Q: What surface does this antibody Fv cover on its target, a DUF4873 domain-containing protein?

Target sequence: MEDDGYDGPAVVIVGEERFATRARLLGQFQPLDGRYRWYGRLAADEALTRLVGDRGAAVILRTEEGFAEGRIGEPDLWNRYRIEGESAPPFHVPFGVEDVEPADDH

Starting design: VH: QVQLVQSGAEVKKPGSSVKVSCKASGYTFTSSNIHWVRQAPGQGLEWIGVIFPKSGKVAYNQKFKGRATITADKSTSTAYMELSSLRSEDTAVYYCARAYFDPEEAYEVLDVWGQGTLVTVSS VL: QIQLTQSPSSLSASVGDRVTITCSASSSIIYLYWYQQKPGKAPKAWIYKNSNLASGVPSRFSGSGSGTDYTLTISSLQPEDFATYYCQQDYNYQWTFGGGTKVEIK

A model of the two together, with the target as the first chain:
């Protein structure tokens, strides 16, 4: 089933560093816990890989549509990180698809 | 021409709420985010928070958590900031400002500001 | 939150003087921004990403710095430069401004 998504420029913020990249993201509502799950791939970035390696990191992903906290893990064979997060995604989610948890509860 | 026009000055009593509007024109409203910044008389600038009109994502300065509510109405190209439980120290000029985002250079800057809205809180 | 301390809080100078304003961050940051504000007016973007002049800003202005220490310099002060200058940082969507430096005519 095709879900909400984003494909475009993005900025990855890790600690005190930021990396201009591109992100291809997908997301779906998780009925069992009422949370939105999103995930995808970041373009290969040598500097990001040098900083993070295989250890993984908590990040902020900023797209043209928003931002969200996420986590990157190990890079793939092409040195692209997988990224994932829950709840408020860093992109627009059209209403009319399963209930979506609010973007920010502050 | 890009322009942000804010609602007029308000006089409020302590404990009440105020809602300031910021109408955008001259650009696609959902293509940029809107920040709110205040300035008490004779004081510096203080960041309140930001909204991304496209997604509805909001972030707040922790100082205002629970009191500030930032919203946007895409159909009228208008952002709003509501501040509740007002105190005398909330007396300030409240600005909205548009952020220019350059994803290739990884920065944002507040390039267009509204004219400001004076909110006075007095008993 | 990262605190920004500007120095001096105010200064008096003559037309033609070289003026330097400092902004110190409580911890290391990547990008610093400067805004100019005249009495009764909204601030204007002045310098972005440490050293880049915003559109229409005269070349007598320059910005520099890295880590925790940043400066704004006016090489030859002009009458229209009398204003208050604010630094600003954008780390992790907890934006903060410095306290401002008021530049007055002597």
């Amino acid at each position: 089933m095709e879900d909400d998504g984003y494909d475009g420029p993005a900025v990855v913020i890790v600690g005190e560093e930021r990396f201009a990249t591109r992100a291809r993201l997908l997301g779906q509502f998780q009925p069992l816990d009422g949370r939105y799950r999103w995930y995808g791939r970041l373009a290969a970035d040598e500097a990001l890989t040098r900083l993070v390696g295989d250890r993984g990191a908590a990040v902020i992903l900023r797209t043209e549509e928003g931002f969200a906290e996420g986590r990157i893990g190990e890079p793939d064979l092409w040195n692209r990180y997988r990224i994932e997060g829950e709840s408020a995604p860093p992109f627009h989610v059209p209403f009319g698809v399963e209930d979506v948890e609010p973007a920010d509860d502050h | 021409q890009v322009q942000l026009v804010q609602s007029g000055a308000e006089v409020k009593k302590p404990g009440s709420s105020v809602k300031v509007s910021c109408k955008a024109s001259g650009y696609t409203f959902t293509s940029s985010n809107i920040h709110w910044v205040r300035q008490a008389p004779g004081q510096g600038l203080e960041w309140i928070g930001v909204i991304f009109p496209k997604s509805g994502k909001v972030a707040y300065n922790q100082k205002f958590k629970g009191r500030a509510t930032i919203t946007a109405d895409k159909s009228t190209s208008t952002a709003y900031m509501e501040l509740s439980s007002l105190r005398s120290e909330d007396t300030a000029v409240y600005y909205c400002a548009r952020a220019y985002f350059d994803p290739e250079e990884a920065y944002e800057v507040l390039d267009v500001w509204g004219q400001g809205t004076l909110v006075t809180v007095s008993s | 939150q990262i605190q920004l301390t500007q120095s001096p809080s105010s200064l008096s100078a003559s037309v033609g003087d070289r003026v330097t304003i400092t902004c110190s961050a409580s911890s290391s940051i990547i990008y610093l921004y400067w805004y100019q504000q005249k009495p009764g007016k909204a601030p204007k973007a002045w310098i972005y990403k440490n050293s880049n002049l915003a559109s229409g800003v005269p070349s007598r202005f320059s910005g520099s710095g890295s880590g925790t220490d940043y400066t704004l310099t006016i090489s030859s002060l002009q009458p229209e430069d009398f204003a208050t200058y604010y630094c600003q940082q954008d780390y992790n969507y907890q934006w903060t401004f410095g306290g401002g430096t008021k530049v007055e005519i002597k």

A: It covers strands bearing hydrophobic P9, V11, I60 and F67 alongside positively charged R18 and R62, plus loops carrying E16, E64, E65 and H92. All structures here are modelled, and their effects on binding are predicted rather than measured. Binder residues are marked heavy or light; unmarked residues belong to the target. Numbering is sequential along each chain.

Q: Suppose the first round introduces heavy A106Y. What happens to binding?

A: It probably weakens greatly. Heavy A106, in CDR-H3, rests against V11 and makes a backbone hydrogen bond to R18. With tyrosine, the binder has no reliable modelled position, perhaps because the ring cannot fit so close to the strands.

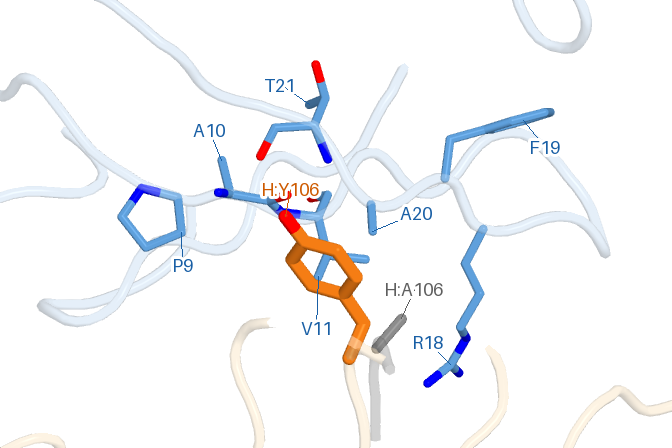
Heavy A106Y overlaid on the earlier pose near V11 and R18, with the old side chain gray, the new one orange and target residues blue. Each close-up shows one of several predicted models, with close polar atoms joined by dashes; only those that persist from model to model count as bonds in the text.

Q: Does the binder attach better after heavy N33Q?

A: No, it is predicted to attach about as before. Heavy N33, in CDR-H1, only grazes R62, whereas the longer glutamine hydrogen-bonds to it. Meanwhile light Y91 loses its hydrogen bond to the G15 backbone, which may cancel the benefit. The starting design stays.

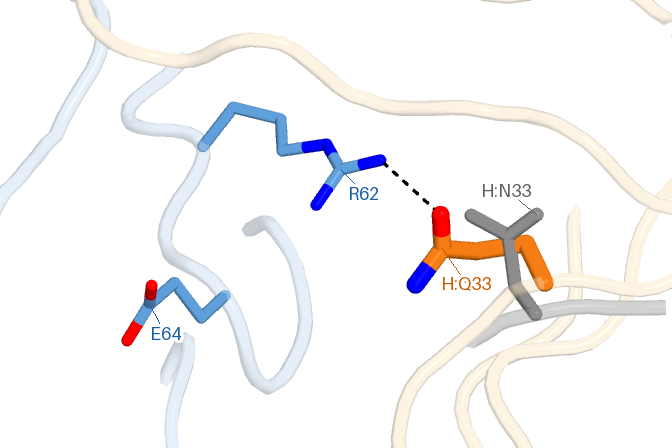
Heavy N33Q beside R62 and E64.

Q: Up, down or flat: how does heavy P103A + heavy A106P affect binding?

A: Sharply down, by prediction. The original CDR-H3 residues meet P9, V11 and R18, and the variant cannot be placed with confidence. Moving a proline may reshape the loop, and proline has no backbone NH to donate, but neither mutation is tested alone.

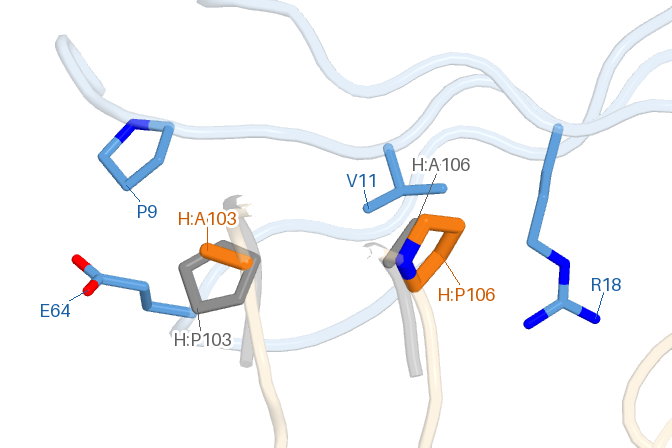
Heavy P103A + heavy A106P overlaid on the earlier pose near P9, V11 and R18.

Q: Describe how heavy F52R + heavy S55Q binds compared with the best design so far.

A: It is expected to bind much more weakly. In CDR-H2, heavy F52 lies against R62, E65, G66 and F67, while heavy S55 hydrogen-bonds to the E65 backbone and touches H92. The new contacts are uncertain. Arginine near R62 could be repelled, though the glutamine may also matter.

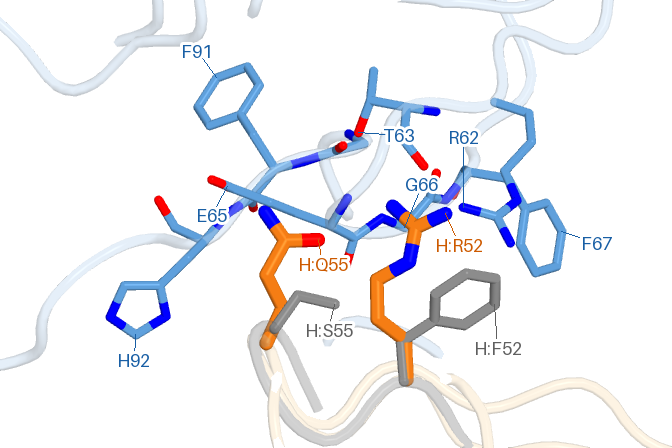
Heavy F52R + heavy S55Q overlaid on the earlier pose near R62, E65, F67 and H92.

Q: Is heavy F52N worth making?

A: Probably not; binding is predicted to fall steeply. No dependable pose emerges even with this neutral replacement. Asparagine is small and polar, so it likely cannot replace the broad ring that spans R62 through F67.

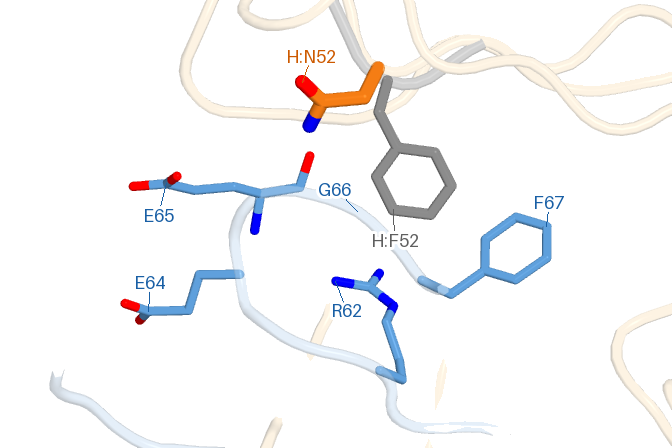
Heavy F52N overlaid on the earlier pose near R62, G66 and F67.

Q: Suppose heavy A106V + light I30S go in together. What follows?

A: Probably little change, so neither is kept. Heavy V106 touches V11, R18 and A20 but lacks alanine's backbone hydrogen bond. In CDR-L1, light S30 exchanges isoleucine's contact with E16 and E17 for a hydrogen bond to the E16 backbone. Heavy F101 also loses E64, and light Y91 its bond to G15. Gains and losses may balance.

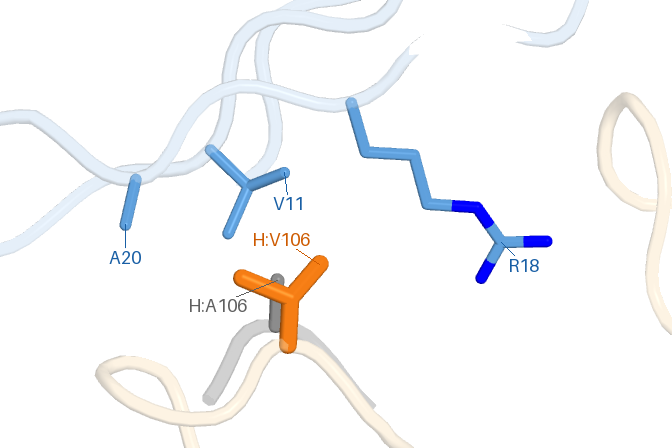
Heavy A106V beside V11, R18 and A20.

Q: Does heavy K54H make the binder attach better?

A: No, it is predicted to attach far less well. Heavy K54, in CDR-H2, lies along E65 and H92, with a backbone hydrogen bond to the latter. The variant's placement is unresolved. A flexible, positive lysine plausibly suits acidic E65 better than a shorter, mostly neutral histidine does.

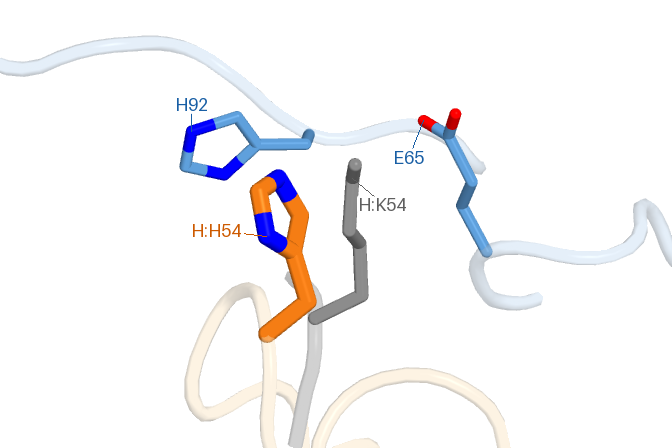
Heavy K54H overlaid on the earlier pose near E65 and H92.

Q: Up, down or flat for light I30S alone?

A: Up, by a large predicted margin. Where isoleucine sets a greasy side chain against acidic E16 and E17, serine hydrogen-bonds to the E16 backbone and to R18. A small hydroxyl group seems to suit this charged patch, even though light Y91 loses its bond to G15. The result also suggests that heavy A106V offsets this gain in the earlier pair. This variant becomes the best design so far, and light I30S carries forward.

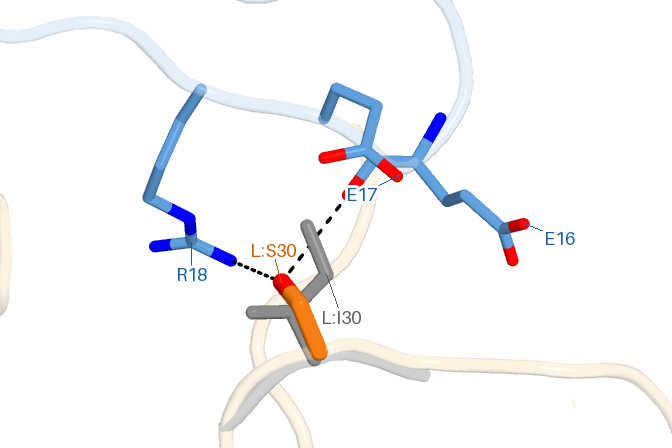
Light I30S beside E16, E17 and R18.

Q: How does adding light Y91R compare with that design?

A: Modelled binding is about the same. Light Y91, in CDR-L3, leans on G15 and E16. Arginine gives up G15 and forms a salt bridge with E16, but light S30 loses its bond to R18. That looks like an even trade, and tyrosine stays.

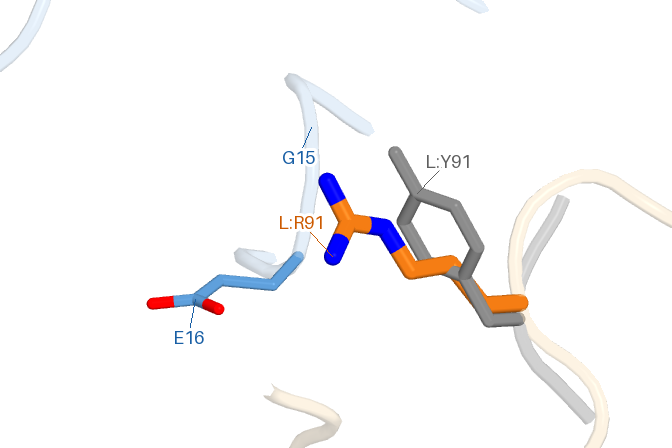
Light Y91R beside G15 and E16.

Q: Is heavy S55L + light D90T worthwhile?

A: Probably not; a drop in binding is predicted. Leucine touches E65, P90, F91 and H92 but forfeits serine's hydrogen bond. In CDR-L3, threonine reduces the salt bridge with R18 to a hydrogen bond. Heavy F52 also slips from E65, heavy A106 stops nestling against R18, and heavy K54 loses its bond to H92. Either mutation could be responsible.

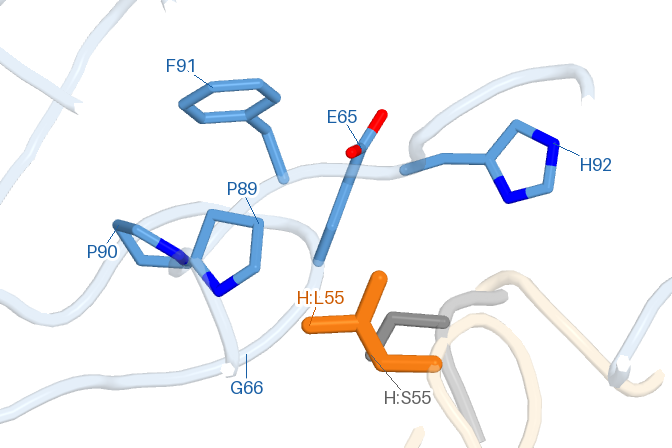
Heavy S55L beside E65, P90, F91 and H92.

Q: Suppose this round brings light S28G + light I29Y. What does binding do?

A: It likely weakens. In CDR-L1, glycine removes the hydrogen bond from light S28 to E16, while tyrosine presses on E16 where isoleucine merely brushes it. Light Y91 regains its bond to G15, but light S30 loses R18. The added bulk seems a poor substitute for the serines' bonds, though the mutations' effects are not separated.

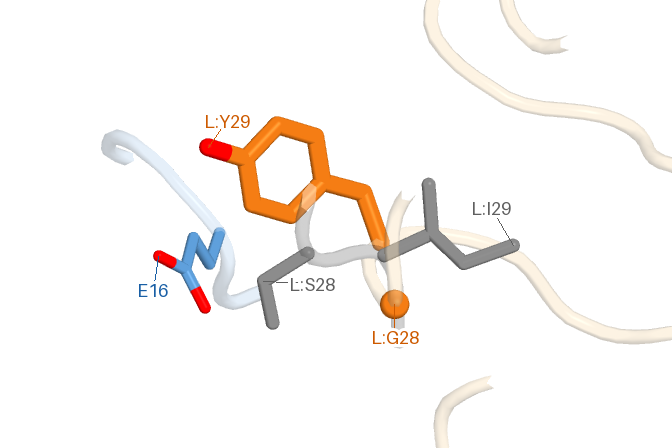
Light S28G + light I29Y beside E16.

Q: Is attachment better after light Y31F + light D90Q?

A: No, it is computed to be much poorer. The CDR-L1 ring still rests on R18 without its hydroxyl, but glutamine hardly reaches R18, and the salt bridge disappears. R18 also loses its packing with heavy A106 and its bond to light S30. The missing negative charge is a plausible cause, although this pair does not isolate it.

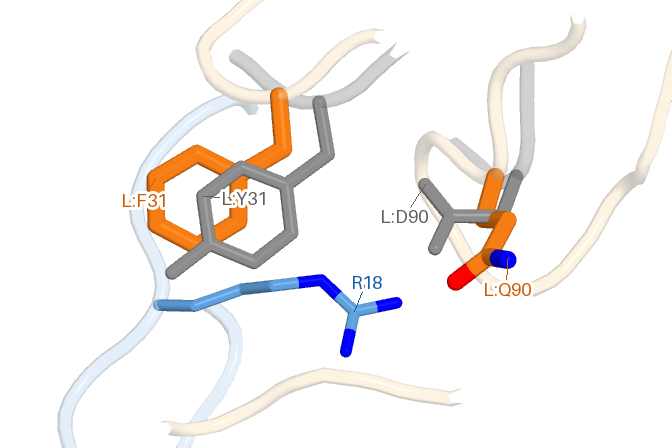
Light Y31F + light D90Q beside R18.

Q: Up, down or flat with heavy V58I + heavy F101W?

A: Up, according to the prediction. In CDR-H3, tryptophan keeps phenylalanine's contacts with V11, R62 and E64 and extends to T63. In CDR-H2, isoleucine just skims F67, where valine has no lasting target contact. The wider ring may cover the surface more fully, but the credit belongs to the pair. Both mutations join light I30S in the best design so far.

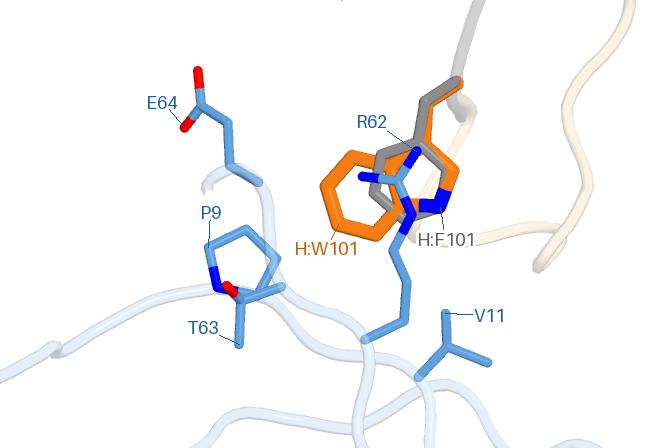
Heavy F101W beside V11, R62, T63 and E64.

Q: Describe the binding of heavy W101R + light Y93D relative to that design.

A: It is predicted to be far weaker. Heavy W101 covers V11 and R62 through E64, while light Y93, in CDR-L3, contacts I60, R62 and F67 and hydrogen-bonds to R62. The variant has no trustworthy pose. Exchanging both rings for charges probably strips away packing around R62, with each mutation's share unknown.

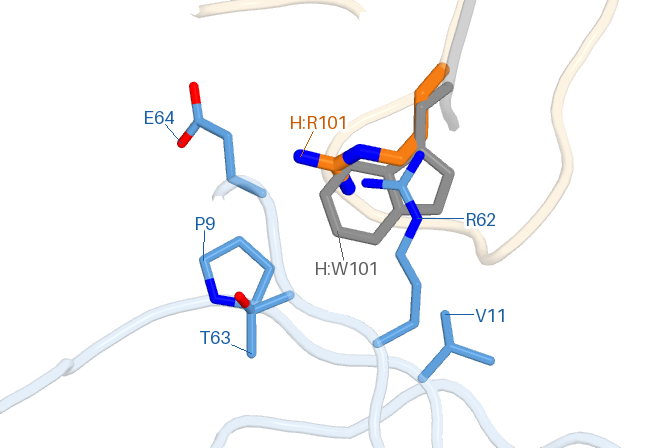
Heavy W101R overlaid on the earlier pose near V11, R62 and E64.

Q: What about heavy E108Q? Is it worth it?

A: Probably not; a large loss of binding is expected. Heavy E108, in CDR-H3, forms a salt bridge with R62. Glutamine is nearly the same size but neutral, and no convincing complex is modelled with it. That suggests the charge itself matters.

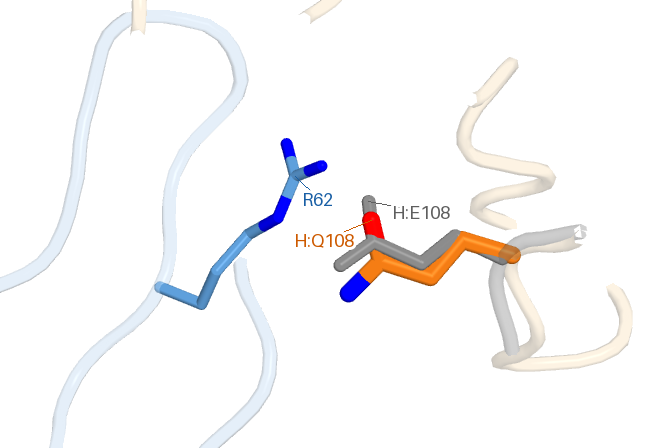
Heavy E108Q overlaid on the earlier pose near R62.

Q: Suppose heavy F52Q is introduced. How does binding respond?

A: It probably weakens a great deal. Glutamine touches G66 and F67 and hydrogen-bonds to their backbone, but the ring's contacts with R62 and E65 vanish, and light Y93 no longer lies against R62. The new hydrogen bonds apparently cannot repay the lost aromatic packing.

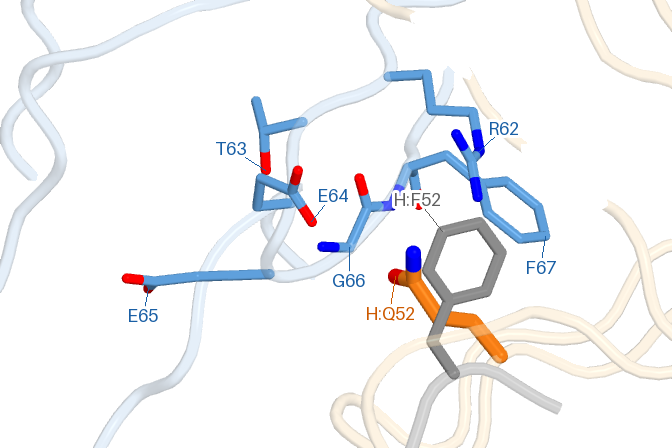
Heavy F52Q beside R62, E65, G66 and F67.

Q: Does the binder hold on better with heavy F52D?

A: No, its predicted hold is far weaker. Aspartate might in principle pair with R62, but the modelled binder finds no settled position. As with asparagine and glutamine, losing the ring is the likely problem, and nearby E65 may repel the added charge.

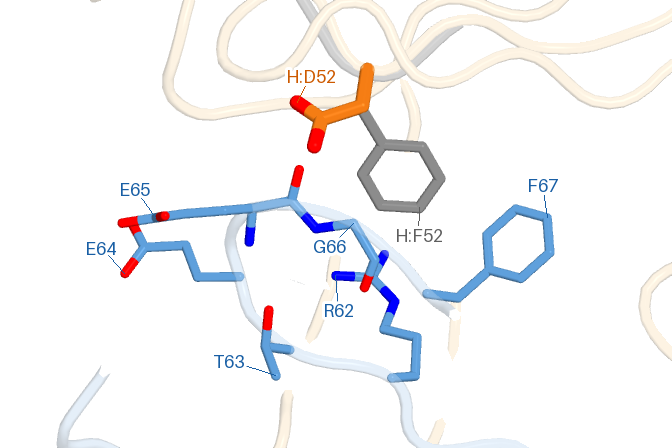
Heavy F52D overlaid on the earlier pose near R62, E65 and F67.

Q: Up, down or flat for heavy A59W?

A: Far down, in the prediction. Heavy A59, in CDR-H2, sits against F67, and so does the tryptophan. Crowding is possible, but the contacts do not explain the loss.

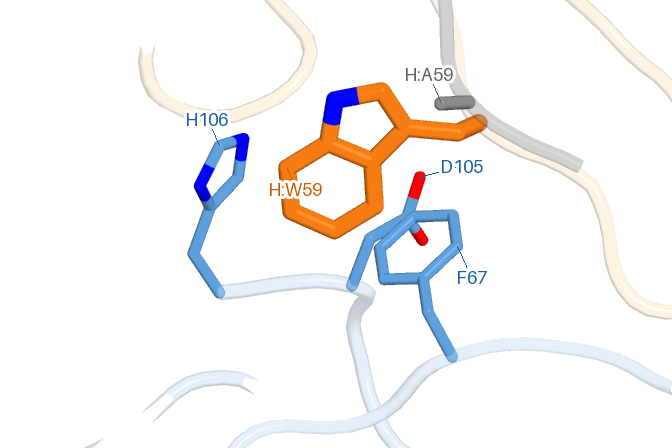
Heavy A59W with the target's F67, D105 and H106.

Q: Which design ranks best overall?

A: The one carrying light I30S + heavy V58I + heavy F101W. It is predicted to bind far better than the start, and its interface is modelled with confidence.

Its sequence is: VH: QVQLVQSGAEVKKPGSSVKVSCKASGYTFTSSNIHWVRQAPGQGLEWIGVIFPKSGKIAYNQKFKGRATITADKSTSTAYMELSSLRSEDTAVYYCARAYWDPEEAYEVLDVWGQGTLVTVSS VL: QIQLTQSPSSLSASVGDRVTITCSASSSISYLYWYQQKPGKAPKAWIYKNSNLASGVPSRFSGSGSGTDYTLTISSLQPEDFATYYCQQDYNYQWTFGGGTKVEIK

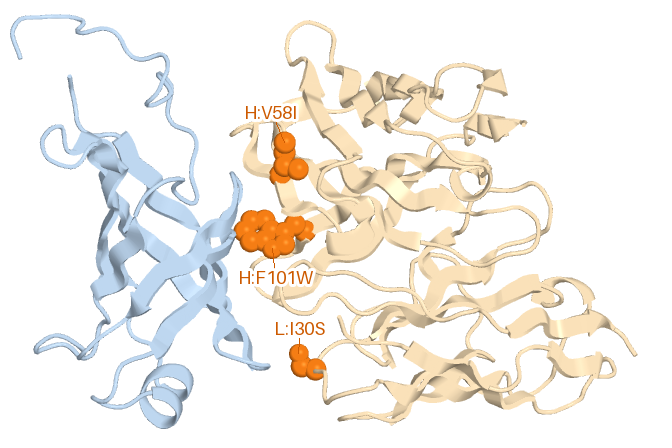
The whole final complex, with the target pale blue, the binder pale orange and side chains that differ from the start as orange spheres.

Q: What does this target want from a binder?

A: The predictions favor meeting R18 and R62 with both an acid and aromatic rings. R62 pairs with heavy E108 amid heavy F52, heavy W101 and light Y93, whose rings together also cover V11, I60 and F67. R18 pairs with light D90 beside light Y31. Single mutations give the firmest support to the ring of heavy F52 and the charge of heavy E108.

Along the acidic loops, they favor small hydrogen-bonding side chains, namely light S28 and light S30 at E16 and heavy S55 at E65, with heavy K54 alongside. They also favor keeping heavy A59 and heavy A106 small, and retaining heavy P103 against P9.

They argue against bulky rings at those alanines, polar replacements for heavy F52, neutralizing the salt bridges and moving proline within CDR-H3. An extra hydrogen bond or salt bridge may bring no predicted gain when it costs a contact elsewhere.